# Side-chain requirements of a minibinder for a bacterial archease

A binder at this site on a bacterial archease domain-containing protein has to cover exposed nonpolar side chains while accommodating the acidic groups beside them. Burying the former is generally favorable, whereas a carboxylate stripped of water needs a new polar partner. All structures and binding effects described here are computed, and none are measured.

Target sequence: MNQPTTHVSQTETAQVRWEHFPHQADMGVRGIGPTKEAAFEQAAMALTAVITNPESVRPVEAVSITCDAPDDELLLVDWLNALVYEMATRNMLFGRFAVQIHDHRLQATAWGEPVDVARHQPAVEVKGATYTALSVKEEQEPEGCWIAQCVVDV

Starting sequence of the 94-residue minibinder: RDISFEFEYEEDEDGNGTVTVTITVDGRTFEKDFELGPDIPPWKRRLFGDPGNEERLEDFAKHFEERAEEFLDENDSIEDAMEEIYEYLDRFFQ

Here is the predicted structure of the unmutated complex.
């Protein structure tokens, strides 16, 4: 029997999550992870979850995205708005993300597929990410827990 | 400390966009023009150029006021703080 000997990998996977939080008629999206990059990836998962079940989005086509901003908060808004733009112009949904950030420059890949109305059953169209409730920070306890969040306009 | 940002957007006849940023710090007013490049992401242009984005622009201004307050606290002079604020804005408008 082969057990994984690296609990770090399982712990890191278990530490990533996304959440929604209510904000009037709109929706807050929040990504949580052990790194800033993981929190950004999970914020993107939260964005897709506003529209559809992210598990229904098959990762068959890749789109490359780059963003450059003067701080982490504006970088998050640019990241989410780049995804909104690509979804709208390509008529696609995305459900898997890989993000690298160096000095407030983001390089990412988003995987997804063209919208399939019957399978995805899109609930709403996201108009864009906003600057409301915008925050990117590392929590002091537990250390290594990053949270990235803002309100998206639906 | 009394800090405010105001943004005005204009396009010339060739379609080139310029955002004029007016920054008021404790009654002193600073103004600088920022040209929107042809490669600026479309959502950034729409923030300033599209009617109906007033609420988003207001929230955007509040974010910049908070960052400007940090620059003012970190610098010995308002002139040095303004240089950092201008570099910050330059990077955003690229």
């Amino acid at each position: 029997m082969n057990q994984p000997t690296t609990h770090v990998s399982q712990t890191e996977t278990a530490q990533v999550r996304w959440e929604h939080f209510p904000h009037q008629a709109d929706m807050g999206v929040r990504g949580i992870g052990p790194t800033k990059e993981a929190a950004f990836e999970q914020a993107a998962m939260a964005l897709t979850a506003v529209i559809t079940n992210p598990e229904s989005v098959r990762p068959v086509e890749a789109v490359s995205i780059t963003c450059d901003a003067p701080d982490d908060e504006l970088l998050l808004v640019d990241w989410l708005n780049a995804l909104v733009y690509e979804m709208a112009t390509r008529n696609m949904l995305f459900g898997r993300f890989a993000v690298q950030i160096h000095d407030h420059r983001l390089q990412a890949t988003a995987w997804g597929e063209p919208v399939d109305v019957a399978r995805h059953q899109p609930a709403v169209e996201v108009k864009g990410a906003t600057y409301t409730a915008l925050s990117v920070k590392e929590e002091q306890e537990p250390e290594g827990c990053w949270i990235a969040q803002c309100v998206v306009d639906v | 400390r009394d800090i405010s940002f105001e943004f005005e957007y204009e396009e010339d006849e060739d379609g080139n966009g310029t955002v004029t940023v007016t920054i008021t710090v404790d009654g002193r007013t600073f103004e600088k023009d920022f040209e929107l490049g042809p490669d600026i992401p479309p959502w950034k242009r729409r923030l300033f150029g599209d009617p109906g984005n007033e609420e988003r622009l207001e929230d955007f201004a509040k974010h910049f006021e908070e960052r400007a307050e940090e620059f003012l606290d970190e610098n010995d002079s308002i002139e040095d703080a303004m240089e950092e604020i201008y570099e910050y804005l330059d990077r955003f408008f690229q």

Each variant is made from the best design so far, called the parent sequence, and is compared with it. All mutations are in the binder.

## Helix 2 and the target's loops

The first variant changes D to Y at position 59 and R to Q at position 67, both in helix 2. Binder D59 lies against target Y131 and hydrogen-bonds to T132, while binder R67 forms a salt bridge with target D71. Predicted binding worsens greatly. The tyrosine touches Y131 and T132 without the hydrogen bond, and the glutamine only grazes D71. Either polar loss could be responsible.

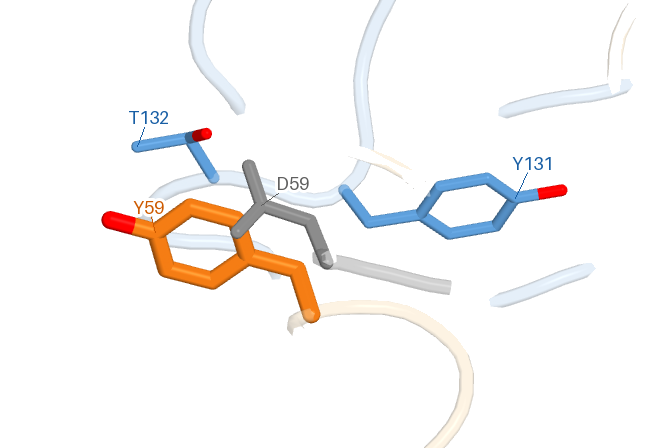
D to Y at position 59 near target Y131 and T132, with the old side chain gray, the new one orange and target residues blue. These views use one predicted model apiece and draw its polar contacts as dashes; the text follows the consensus of the predictions, so the two can differ.

The next variant changes only D to E at position 59, replacing the same contact with target Y131 and T132. This binder should bind about as avidly as the parent sequence, which is retained. The glutamate keeps the hydrogen bond but leaves Y131, and binder F60 gains contact with target L74. The position appears to accept either length of acidic side chain.

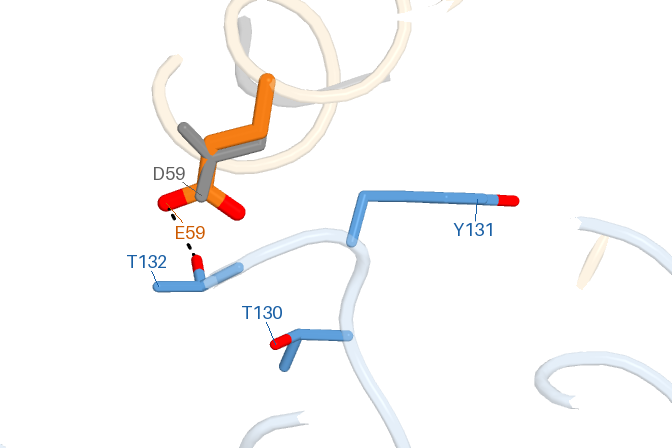
D to E at position 59, with target T130, Y131 and T132.

## Helix 3 and the surface around target P70

Y to K at position 88 replaces a helix 3 ring that rests on target P70, D71 and L74 and hydrogen-bonds to D71. If tested, this variant should come out ahead, and it becomes the parent sequence. The lysine touches P70 and hydrogen-bonds to its backbone, while target L74 gains binder F60 and loses binder F92. A positive charge plausibly suits this acidic neighborhood.

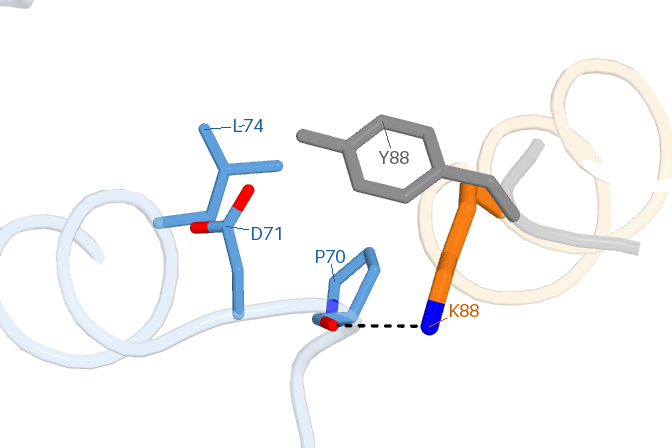
Y to K at position 88, with target P70, D71 and L74.

W to Y at position 43, in helix 1, is combined with R to V at position 91 and F to V at position 92, in helix 3. The tryptophan covers target V77, D78, N81 and Y131. The arginine pairs with target D68 and bonds to the A69 backbone, and both it and the phenylalanine touch target P70. Together these mutations lower predicted affinity. The tyrosine bonds to the D78 backbone but leaves V77 and Y131. The valines preserve packing, but the arginine's polar contacts disappear, as do hydrogen bonds from binder D59 and K88. The cost may be shared.

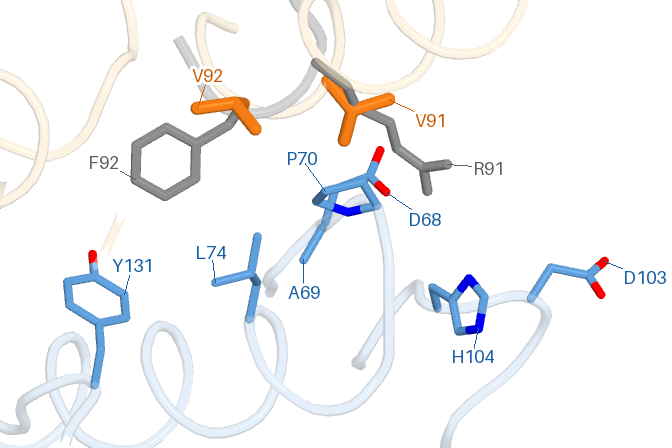
R to V at position 91 and F to V at position 92, near target D68, A69 and P70.

Another variant carries P to E at position 38, D to L at position 59 and K to Y at position 88. The proline, in a loop, has no stable target contact, whereas the aspartate bonds to target T132 and the lysine to the target's P70 backbone. The modelled consequence is weaker binding. The glutamate stays free, the leucine merely brushes target Y131 and T132, and the tyrosine resumes its earlier contacts. Giving up the lysine probably explains at least part of the decline.

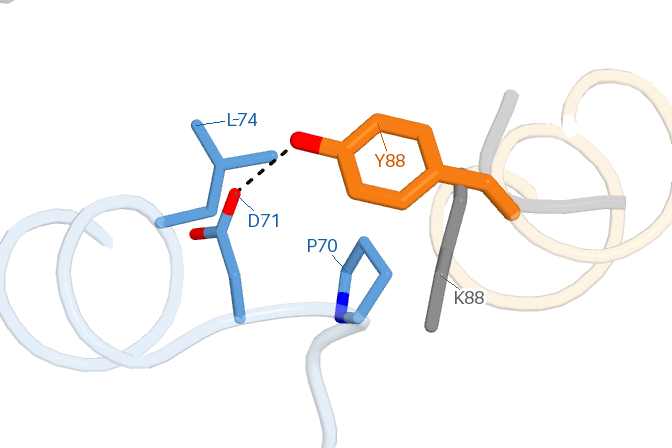
K to Y at position 88, with target P70, D71 and L74.

## The contact faces of helices 2 and 3

Within helix 2, F to M at position 60 accompanies H to Y at position 63 and R to N at position 67. The phenylalanine touches target L74 and Y131, the histidine bonds to target D71 and lies against E73 and L74, and the arginine pairs with both acids. This binder is expected to bind about as well as the parent sequence, which stays. The tyrosine keeps the histidine's contacts and adds target Y131 and L134, the methionine retains only Y131, and the asparagine disengages. The larger ring, or a new salt bridge between binder K88 and target D71, may offset the losses.

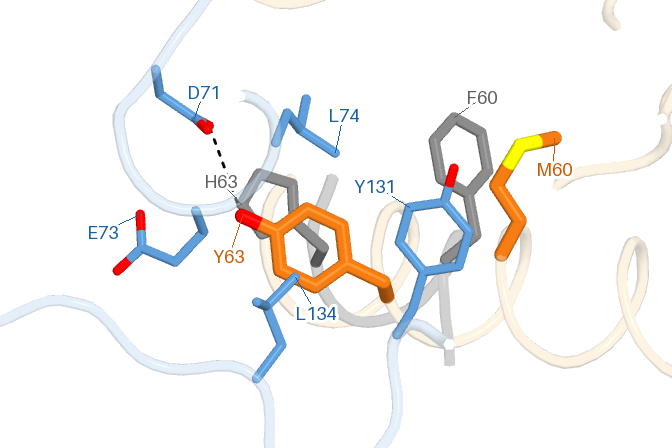
H to Y at position 63 and F to M at position 60, with target D71, E73, L74, Y131 and L134.

R to E at position 56, in helix 2, is paired with K to Y at position 88. The arginine touches target T130 and forms a salt bridge with D153, and the lysine engages target P70. In a test, this variant should finish roughly level with the parent sequence, and it is not kept. The glutamate lies against target T130 and Y131, and the tyrosine again bonds to target D71. Because tyrosine alone ranks below lysine at position 88, the glutamate probably compensates.

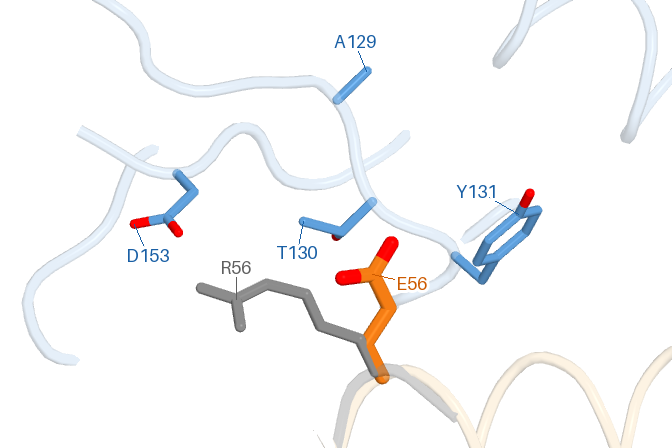
R to E at position 56, with target A129, T130, Y131 and D153.

R to W at position 91 replaces the side chain that pairs with target D68 and bonds to the A69 backbone. This mutation sharply lowers computed affinity. The tryptophan still covers target D68, A69 and P70 but makes neither polar interaction, suggesting that packing alone is insufficient here.

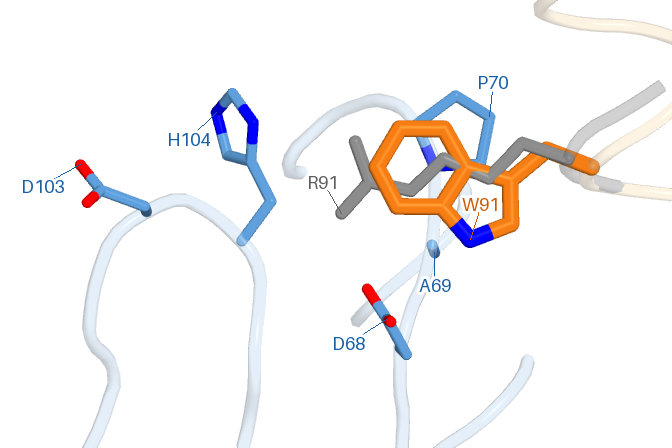
R to W at position 91, near target D68, A69 and P70.

The next variant combines D to Q at position 59, F to V at position 60 and H to Y at position 63. On the target, the original residues contact Y131 and T132; L74 and Y131; and D71, E73 and L74, respectively. Predicted binding becomes much weaker. The tyrosine again reaches target L134, but the glutamine and valine touch only Y131. Since this tyrosine is tolerated in another combination, the lost acid and the smaller residue at position 60 are the likelier causes.

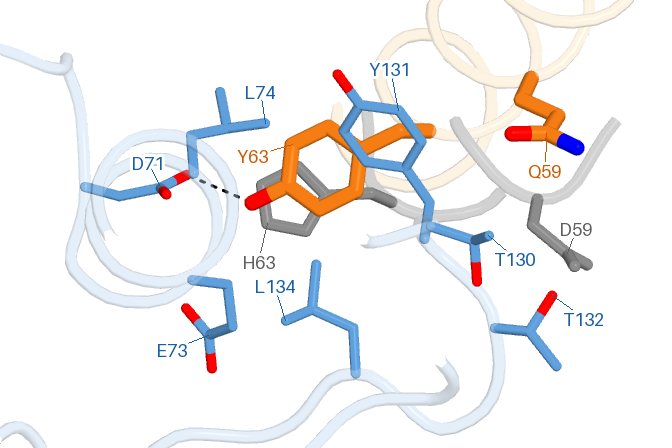
H to Y at position 63 and D to Q at position 59, near target D71, L74, Y131, T132 and L134.

R to A at position 56, D to R at position 59 and E to L at position 70 all fall in helix 2. Binder R56 pairs with target D153, binder D59 bonds to target T132, and binder E70 has no persistent target partner. The resulting binder should bind far less avidly than the parent sequence. The alanine scarcely reaches target Y131, and binder H63 loses target E73. The new arginine still bonds to T132, so charge at position 59 may matter more than that bond, although the effects are not separated.

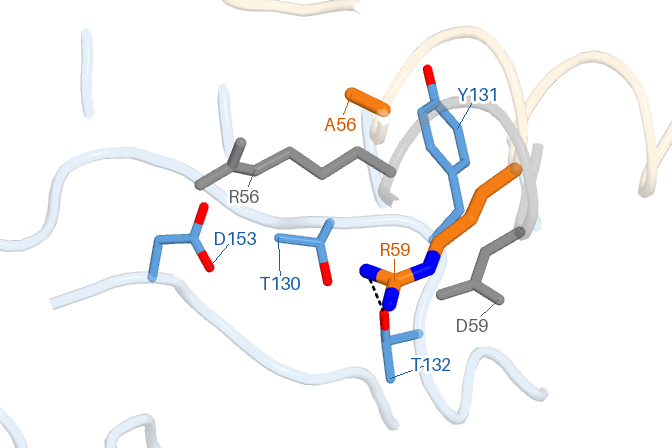
D to R at position 59 and R to A at position 56, with target T130, Y131, T132 and D153.

## Helices 1 and 2 along the target's helix

L to M at position 47, in helix 1, comes with R to N at position 67. The leucine rests on target Y131, and the arginine pairs with target D71 and E73. If tested, this variant is expected to trail the parent sequence. The methionine keeps Y131, but the asparagine hardly reaches D71, and binder W43 loses target V77. The missing salt bridges are a plausible cause, with no larger ring at position 63 to compensate.

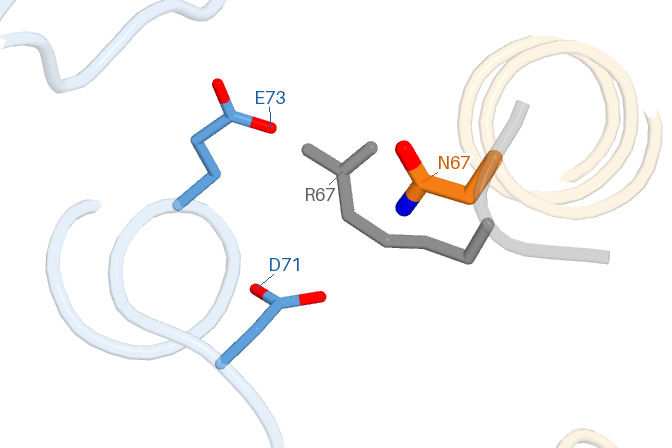
R to N at position 67, with target D71 and E73.

W to V at position 43 is joined by F to Y at position 64, in helix 2. The tryptophan spans target V77, D78, N81 and Y131, and the phenylalanine sits on target L74. The pair greatly reduces modelled affinity. The tyrosine keeps L74, while the valine reaches only N81. Reduced coverage of the target's helix probably contributes, but neither mutation is isolated here.

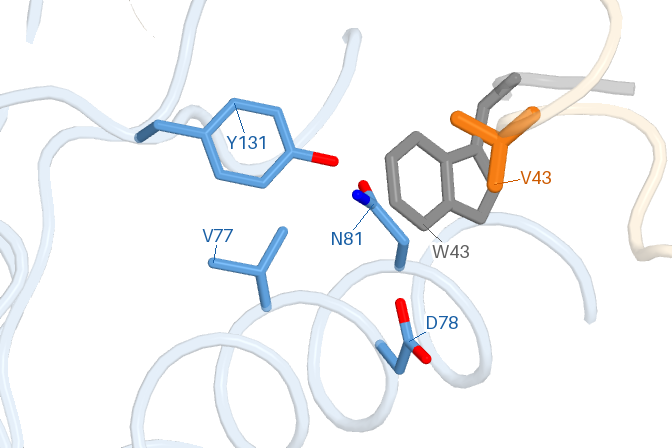
W to V at position 43, with target V77, D78, N81 and Y131.

H to V at position 63 replaces the ring that bonds to target D71 and touches E73 and L74. The predicted consequence is a large loss of binding. The valine contacts only target Y131, and binder F60 also leaves target L74. This position appears to need the reach and polar group that histidine and tyrosine both offer.

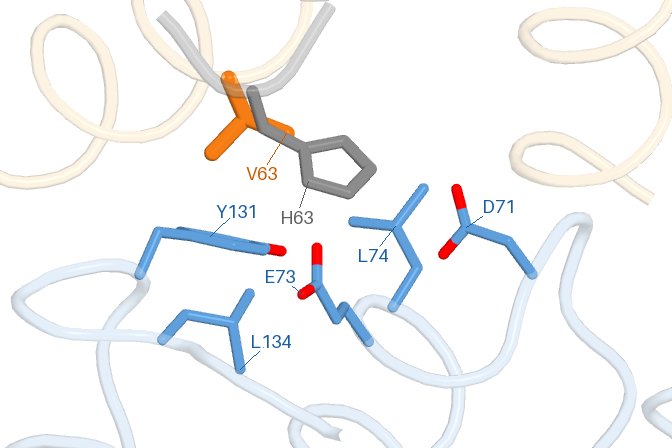
H to V at position 63, with target D71, E73, L74, Y131 and L134.

## The surfaces around target Y131 and L74

G to R at position 49, in helix 1, is combined with R to E at position 56 and D to E at position 59. The glycine has no lasting target contact, binder R56 engages target T130 and D153, and binder D59 engages target Y131 and T132. This binder should bind more avidly, and all three mutations enter the parent sequence. Binder E56 trades the salt bridge for a hydrogen bond to the target's Y131 backbone, binder E59 keeps only its packing, and binder R49 stays free. The earlier variants point to E56 as the likeliest contributor, though it is never tried alone.

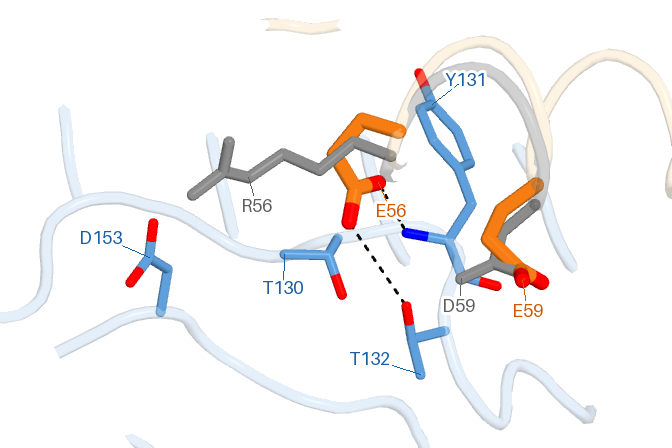
R to E at position 56 and D to E at position 59, with target T130, Y131, T132 and D153.

H to Y at position 63 is next paired with R to E at position 91. The histidine bonds to target D71, while the arginine pairs with target D68 and bonds to the A69 and D103 backbones. A test should place this variant far behind the parent sequence. The tyrosine preserves the D71 bond, but the glutamate touches only target P70. Lost polar contacts and repulsion from D68 are the probable explanation.

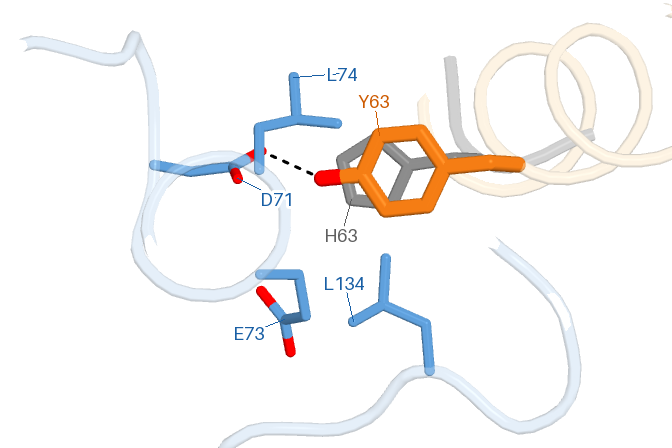
H to Y at position 63, with target D71, E73, L74 and L134.

F to Y at position 64, now alone, adds a hydroxyl to the ring resting on target L74. The mutation lowers predicted affinity. The tyrosine touches the same residue, so the contacts do not explain the result, although burying an unpaired hydroxyl could be costly.

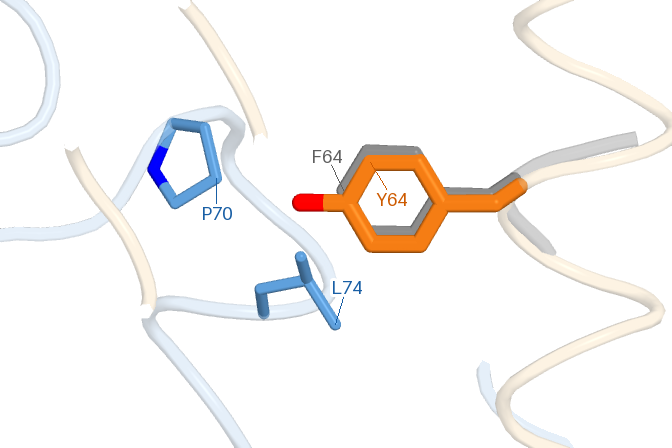
F to Y at position 64, with target P70 and L74.

W to F at position 43 is combined with F to L at position 60. In this parent sequence, the tryptophan touches target D78 and N81, and the phenylalanine touches target L74 and Y131. Predicted binding improves, and both mutations are kept. Binder F43 adds target V77, binder L60 retains only Y131, and binder F92 now reaches Y131 too. The smaller side chains may fit more closely, but neither can be credited separately.

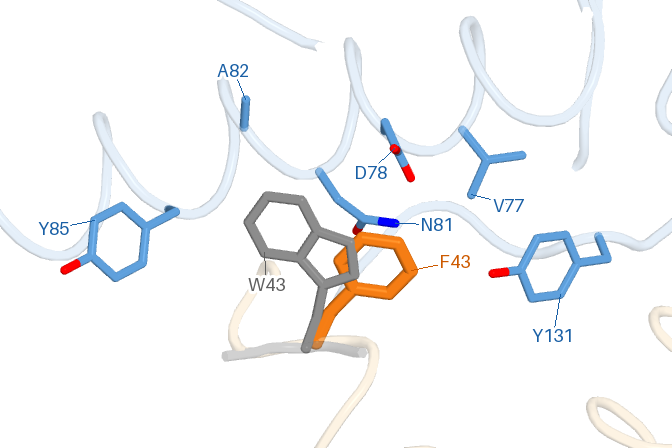
W to F at position 43, near target V77, D78, N81 and Y85.

## The whole interface

This last variant is the best overall, and its predicted binding is far better than that of the starting design. It carries F43, R49, E56, E59, L60 and K88, and its interface is modelled with confidence.

Final sequence: RDISFEFEYEEDEDGNGTVTVTITVDGRTFEKDFELGPDIPPFKRRLFRDPGNEEELEELAKHFEERAEEFLDENDSIEDAMEEIYEKLDRFFQ

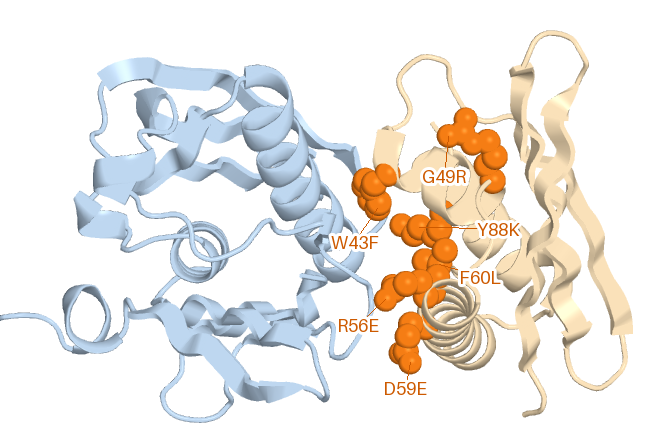
The final complex, with the target pale blue, the binder pale orange and side chains that differ from the start as orange spheres.

The predictions favor polar partners for the target's acidic loop. Single mutations give the clearest support: arginine at binder position 91 for target D68 and the nearby backbone, histidine at position 63 for target D71, and lysine over tyrosine at position 88 beside target P70. Combined mutations also suggest keeping arginine at position 67.

Along the target's helix, the models favor phenylalanine at binder position 64 against target L74 and, less certainly, phenylalanine at position 43 against target V77, D78 and N81. Binder P42 on target Y85 and binder K44 paired with target D78 also belong to the interface but are never varied. Around target Y131, the preferred combination is leucine at binder positions 47 and 60, glutamate at 56 and an acid at 59.

The predictions argue against a nonpolar or acidic residue at position 91, a short nonpolar one at 63 and a ring hydroxyl at 64. Every variant lacking an acid at position 59 also ranks lower, although each carries other mutations.